Interviewer: The target is a SixA phosphatase family protein from Campylobacter: MKIVYFIRHAKAVHDGTPDFDRGLEQRGFNDARLMAEHLKEKNVKFDKIISSPSKRTMMTAQIFAQVLGHGKNIKEVKELYASSTGRIISVLNDVKDKHGCVAVVGHNEEITEVCELLSDETLGHIPTSGVCAIAFKVASWADVEIGSGKIIYFNSPKKVKNIKNTGNSRIP

The starting binder is a nanobody: EVQLQASGGGLVQAGGSLRLSCAASRSASVINIMGWYRQAPGKQRELVASIDLILRATYPDSVKGRFAISRDNAENTVYLQMNSLKPEDTAVYYCNTKTLEDREFWGQGTQVTVSS

In silico complex, binder last:
């Protein structure tokens, strides 16, 4: 069993900063923390965090790492910036098999498209800070291919906020 | 290259308060830890407060309960609220950042003087 958590970077500033260097706005920081806390509540643990090298994806990845207790162990992969579904699948195929559960922090529309291709399901759109986890019944990451996965988790900041607001109020 | 601009120092009577601020320049690097150090004449530079990206703060016992660090991630700015100041808090205060790559950057320092 191999599991990947695809994470779209959190909401970034639009202040004229060059694209690669755009950081998160405050809502983006809050949403990334909310989503990471939701995964922590479900006892999700990553063996590896892989990220596009842009500032917004690295900031998002670090928020998840710190909330989930993984420190600074993030691998930057240049091919995830201005990427493609083929490049993302190749990155997955190169993951070491000792890593059973990994996170990939990237950009739309590539993140949405790769989730749809790997699972053979329609998602439409993954919002900023959205998380889509896909499980593969394979022994090796090298065997991950189109249509070989099943979506096991798909949430967004809006959906998580709605869960917390609809009568599940045991959180203070 | 992260550049740091600190402000807010000065002279204050014992029991008084000061607020320091430090803005980090825009950079491609992700700033993981922001913090404040201080150095009195003839003494070693010591940690005063640090804060991570998820706003968890660390303080030594000498300032715990009197000082509060905060961080604005959108503005890349760190603040130190210093209350109940004592003459022994007199020092040059330096802001500091560490990136995810553990590269360390220092501000120029700002003088804080607490008179009895």

Where do they meet?

Designer: Mostly on the target's helices. Every structure and outcome here is a computed prediction, untested by experiment. Numbering runs sequentially along each chain, without an antibody scheme.

Of the nanobody's binding loops, CDR1 reaches target Asp15, Lys55, Met58 and Met59. CDR2 covers target Ile63 and Val67, a hydrophobic patch beside Gln62 and Gln66. CDR3 lies near target Lys72 and Glu76.

Interviewer: With that nanobody as the baseline, what comes of mutating its Arg26 to Thr and Leu100 to Pro?

Designer: Predicted binding is about the same, so the baseline stays. In CDR1, Thr26 trades a salt bridge to target Asp15 and a hydrogen bond to Thr17 for a backbone hydrogen bond to Lys55, which binder Ser27 loses. In CDR3, Pro100 still meets target Gln62 but leaves Lys72.

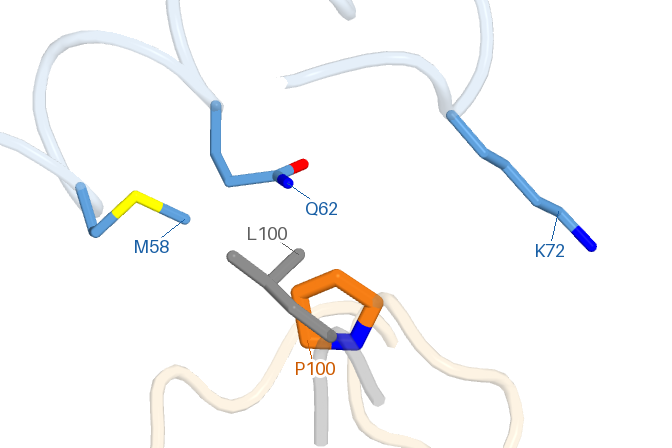
Leu100 to Pro, with the old side chain gray, the new one orange, and target Met58, Gln62 and Lys72 blue. The close-ups each come from a single predicted structure, whose polar contacts are dashed; the text goes by what most predictions agree on, which may be fewer bonds.

Interviewer: And Ala28 to Leu with Leu53 to Gly?

Designer: This candidate is predicted to bind far worse, and cannot be placed reliably on the target. Glycine removes the CDR2 side chain resting on target Gln62 and Ile63, while leucine adds bulk near Asp21 and Lys55. Either could be responsible.

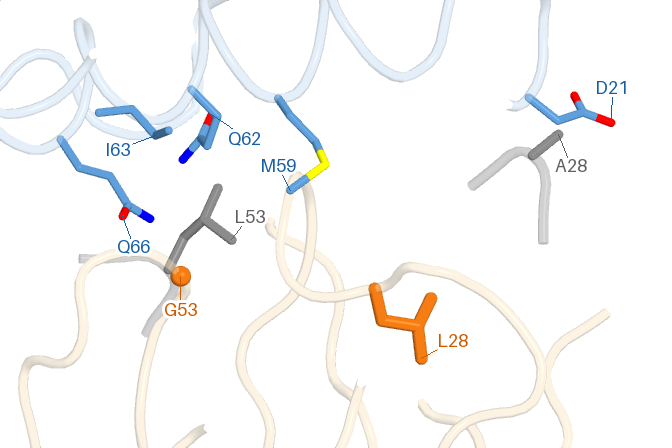
Leu53 to Gly and Ala28 to Leu, overlaid on the baseline pose, with target Asp21, Gln62 and Ile63.

Interviewer: What about Ala28 to Asn, Leu53 to Ile and Glu104 to Asn?

Designer: It is predicted to bind worse. Ile53 adds contact with target Phe29 and Gln66, and binder Arg56 gains a hydrogen bond to that glutamine, but binder Leu100 leaves target Lys72. Position 28 stays marginal and 104 stays unengaged. The contacts offer no clear explanation.

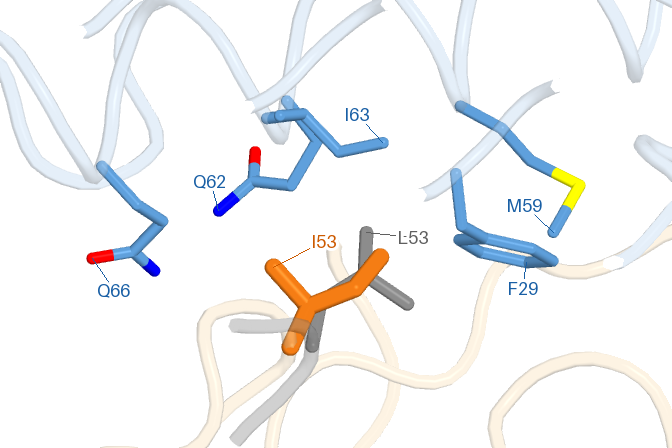
Leu53 to Ile, with target Phe29, Gln62, Ile63 and Gln66.

Interviewer: How about Leu100 to Val and Glu101 to Tyr?

Designer: The pair is predicted to bind better and becomes the baseline. Binder Glu101 sits close to target Glu76, negative against negative, whereas Tyr101 lies against it and forms a hydrogen bond. Relieving that repulsion plausibly helps, though Val100, which keeps target Gln62 and drops Lys72, may contribute.

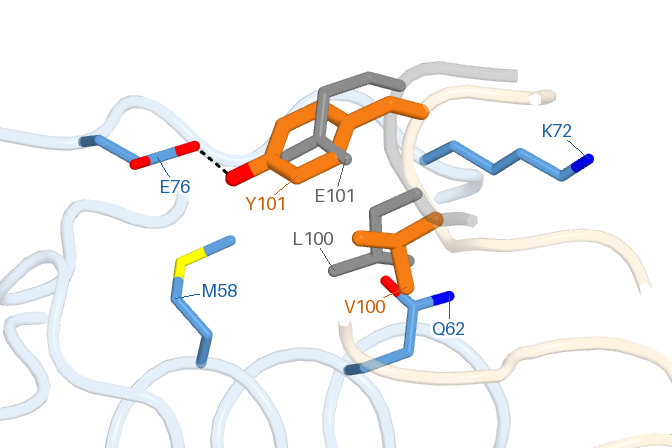
Leu100 to Val and Glu101 to Tyr, with target Gln62, Lys72 and Glu76.

Interviewer: And Ala28 to Ser, Leu53 to Ile and Ile54 to Ala?

Designer: Predicted binding is better, and all three carry forward. Ile53 adds target Met59 to its contacts with Phe29, Gln62 and Ile63. Ala54 gives up a backbone hydrogen bond to target Arg33 and only grazes Ile63, Gln66 and Val67, while Ser28 stays peripheral.

Binder Asn32 now nestles against target Gln62 and Gln66, and binder Asp52 hydrogen bonds to the latter, though binder Asp102 loses its salt bridge to target Lys72. Perhaps a smaller residue at 54 lets its neighbours settle.

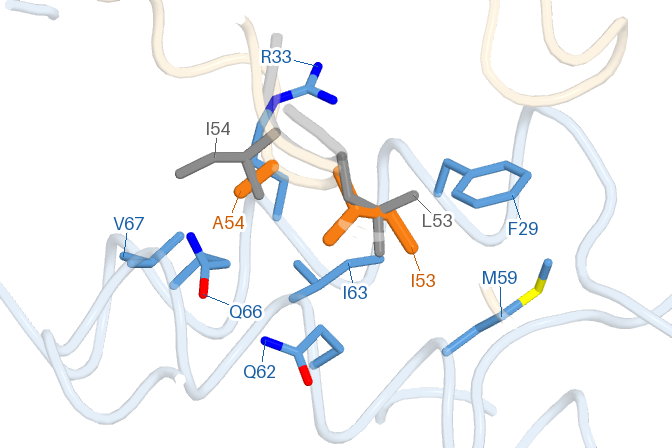
Leu53 to Ile and Ile54 to Ala, with target Phe29, Arg33, Met59, Ile63 and Gln66.

Interviewer: What do Arg56 to Lys and Asp102 to Gln do?

Designer: They give a new baseline, predicted to bind better. In CDR2, Arg56 sits near the similarly positive target Lys40, while Lys56 has no persistent contact. In CDR3, the previously unengaged position 102 gains a hydrogen bond to target Asn73. Less repulsion, the new bond or both could account for it.

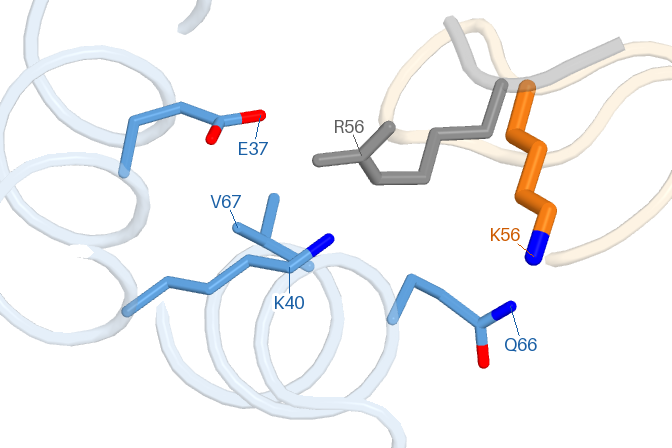
Arg56 to Lys, with target Glu37, Lys40, Gln66 and Val67.

Interviewer: Then Ala54 to Val with Gln102 to Asn?

Designer: That is predicted to bind worse. Val54 recovers the backbone bond to target Arg33 and contact with Ile63, Gln66 and Val67, but binder Ile53 leaves target Met59. Asn102 loses the bond to target Asn73, perhaps because it is a carbon shorter.

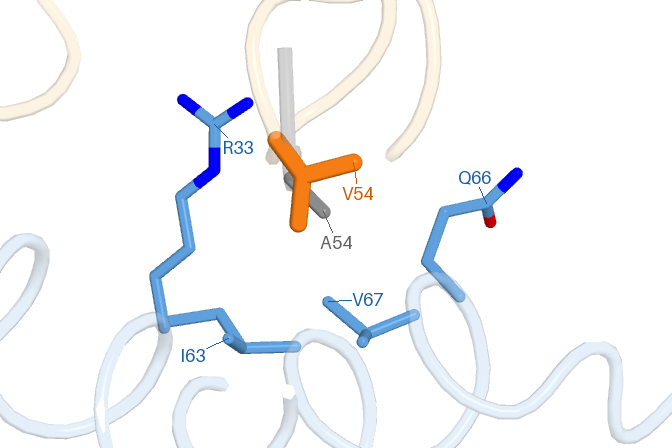
Ala54 to Val, with target Arg33, Ile63, Gln66 and Val67.

Interviewer: What of Ser27 to Trp, Ser29 to Arg and Asp52 to Asn?

Designer: Far worse binding is predicted, with no dependable arrangement of the complex. Both serines lie by target Lys55, Ser27 through a backbone hydrogen bond, so bulk and positive charge may fit poorly there. The mutation at 52 also alters a partner of target Gln66, leaving the cause open.

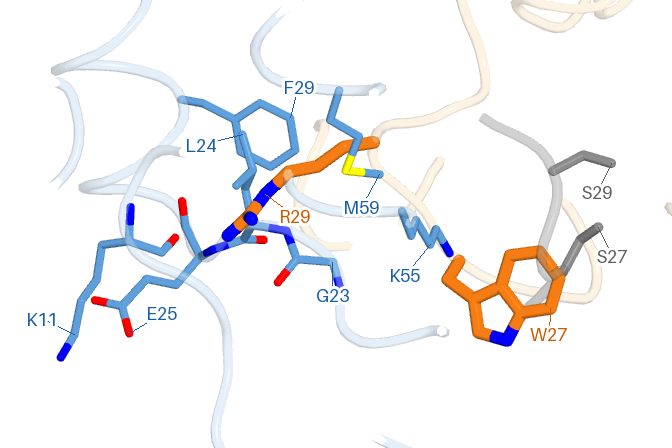
Ser29 to Arg and Ser27 to Trp, overlaid on the baseline pose, with target Glu25, Phe29, Lys55 and Met59.

Interviewer: And Ser29 to Tyr, Val100 to Leu and Tyr101 to Ala?

Designer: This one is predicted to bind worse. Alanine loses both of tyrosine's ways of engaging target Glu76, the packing and the hydrogen bond, which is a likely cost. Leu100 picks up target Met58 as binder Val30 loses it, and Tyr29 merely brushes target Lys55, as serine does.

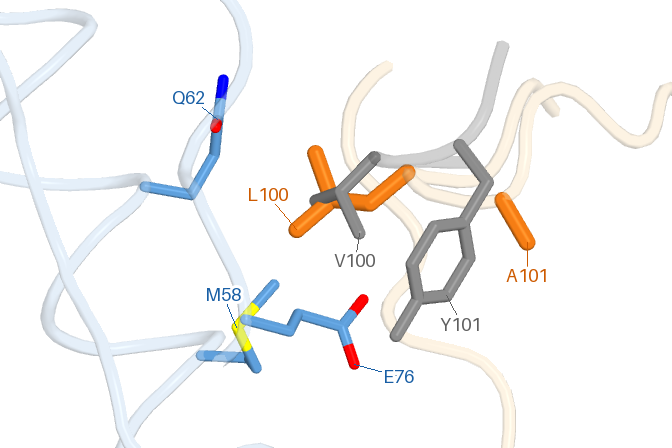
Val100 to Leu and Tyr101 to Ala, with target Met58, Gln62 and Glu76.

Interviewer: How do Ser27 to Lys, Ser28 to Tyr and Asn32 to Ser fare?

Designer: Together they are predicted to bind far worse. Lys27 loses the backbone bond to target Lys55, and Tyr28 hardly engages. Ser32 keeps target Gln62 but no longer reaches Gln66, which also loses its hydrogen bond with binder Asp52. That suggests binder positions 32 and 52 work together.

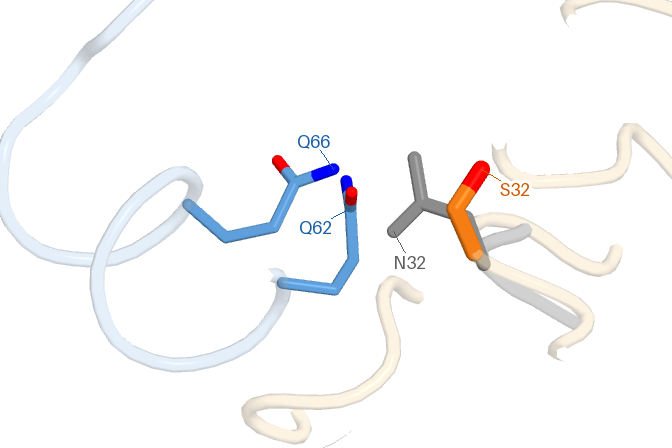
Asn32 to Ser, with target Gln62 and Gln66.

Interviewer: What about Val100 to Met alone?

Designer: Predicted binding is essentially unchanged, so valine stays. The longer methionine reaches target Met58 and Ile74 as well as Gln62, but binder Ile53 loses target Met59. The gain and loss may cancel.

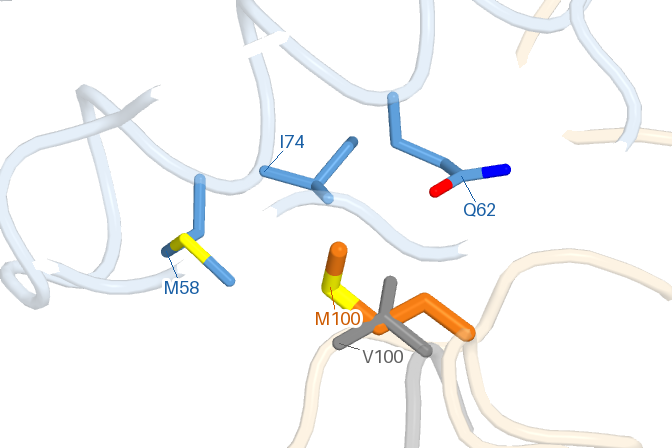
Val100 to Met, with target Met58, Gln62 and Ile74.

Interviewer: And Thr99 to Asp alone?

Designer: It is predicted to bind better and joins the baseline. Neither residue at this CDR3 position makes lasting contact with the target, so contacts do not explain the gain. An effect on loop shape or overall charge is possible.

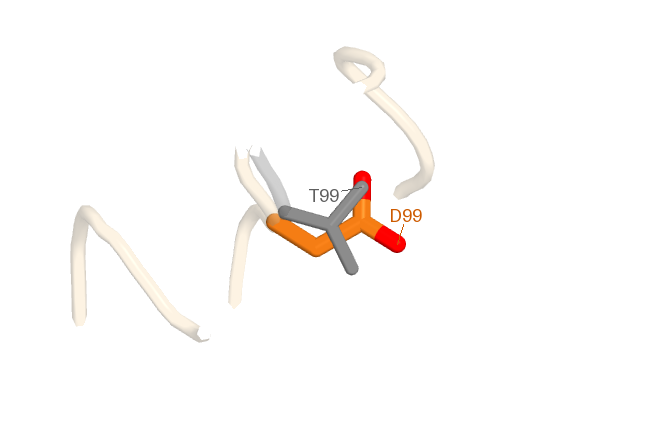
Thr99 to Asp, with no target residue close enough to draw.

Interviewer: What happens with Arg26 to Lys, Asp52 to Asn and Ala54 to Val?

Designer: The candidate is predicted to bind far worse. Lys26 keeps the positive charge yet loses target Asp15 and Thr17. Asn52 still hydrogen bonds to target Gln66 but no longer packs against it, and binder Asn32 switches its bond from target Gln66 to Gln62. As Val54 fills in against the helix, binder Ile53 again leaves target Met59.

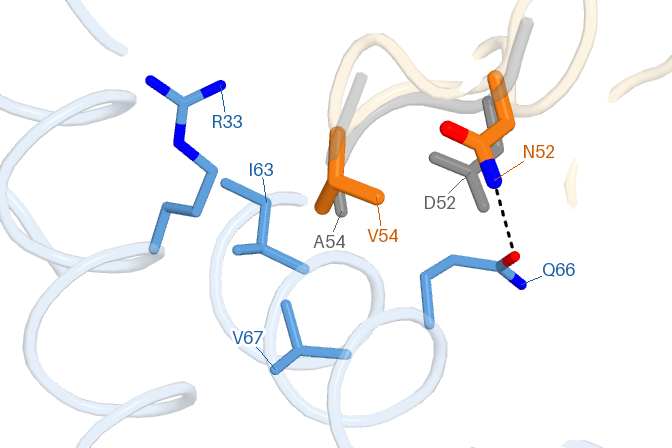
Ala54 to Val and Asp52 to Asn, with target Arg33, Ile63, Gln66 and Val67.

Interviewer: And Val30 to Ile with Asn32 to Ser?

Designer: Predicted binding is far worse. In CDR1, Ile30 adds target Lys55 to Met58 and Met59, but Ser32 loses target Gln66. Binder Asp52 again loses its hydrogen bond there, and binder Ile53 leaves target Met59. The recurring pattern points toward Ser32, although it never appears alone.

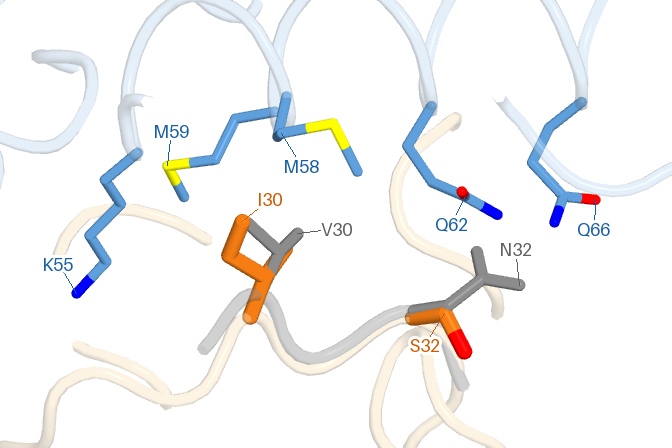
Val30 to Ile and Asn32 to Ser, with target Lys55, Met58, Met59, Gln62 and Gln66.

Interviewer: How about Ala54 to Pro and Leu55 to Phe?

Designer: That pair is predicted to bind far worse, and its placement is too uncertain to read contacts from. Proline restricts the backbone and may distort CDR2, while phenylalanine may not fit where leucine rests against target Arg33.

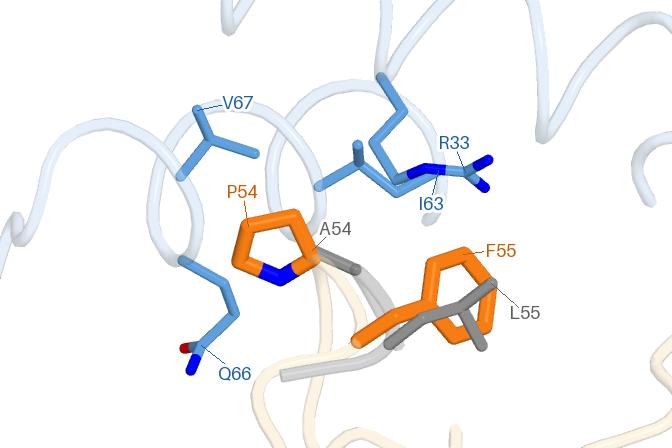
Ala54 to Pro and Leu55 to Phe, overlaid on the baseline pose, with target Arg33, Ile63, Gln66 and Val67.

Interviewer: And Asp52 to Asn with Thr58 to Lys?

Designer: It is predicted to bind worse. Asn52 preserves aspartate's contacts with target Gln66, but binder Asn32 loses its hydrogen bond there. Binder position 58, in CDR2, stays unengaged. Aspartate may organize this polar cluster better, though the added lysine could matter too.

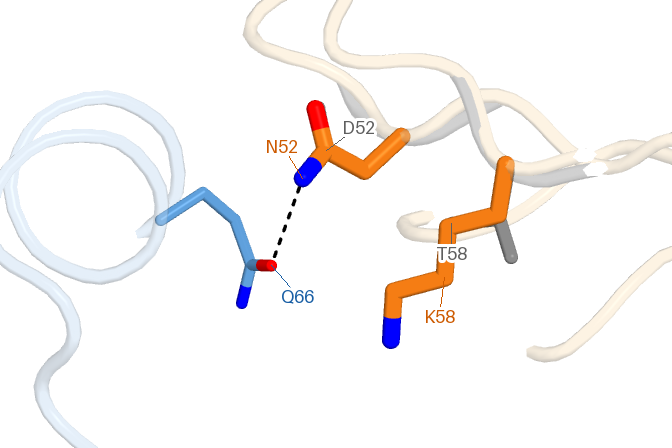
Asp52 to Asn and Thr58 to Lys, with target Gln66.

Interviewer: Which design comes out best overall?

Designer: The one carrying Ala28 to Ser, Leu53 to Ile, Ile54 to Ala, Arg56 to Lys, Thr99 to Asp, Leu100 to Val, Glu101 to Tyr and Asp102 to Gln. It is predicted to bind far better than the start, with a confidently modelled interface.

Its sequence is: EVQLQASGGGLVQAGGSLRLSCAASRSSSVINIMGWYRQAPGKQRELVASIDIALKATYPDSVKGRFAISRDNAENTVYLQMNSLKPEDTAVYYCNTKDVYQREFWGQGTQVTVSS

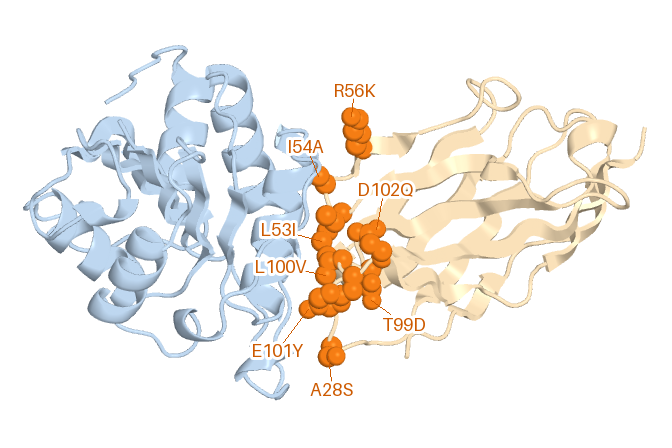
The whole final complex, with the target pale blue, the binder pale orange and side chains that differ from the start as orange spheres.

Interviewer: So what does this target want from a binder?

Designer: The predictions favor polar partners for target Gln66, namely binder Asn32 and Asp52, flanked by hydrophobic side chains: Val30 against target Met58 and Met59, and Ile53 against target Phe29, Met59 and Ile63, with a small Ala54 beside it.

At the edges, they favor neutral hydrogen bonders with enough reach, Tyr101 for target Glu76 and Gln102 for target Asn73, plus Asp99 for reasons unclear. Binder Ser27 holds target Lys55 and binder Arg26 pairs with target Asp15, although one candidate loses that salt bridge without evident cost. Binder position 100 appears tolerant.

They argue against like charges facing each other, bulky residues at binder positions 27 to 29, a shorter side chain at 32, asparagine at 52, glycine at 53, and valine or proline at 54. Most of these mutations come in combinations, so their individual effects remain inferences.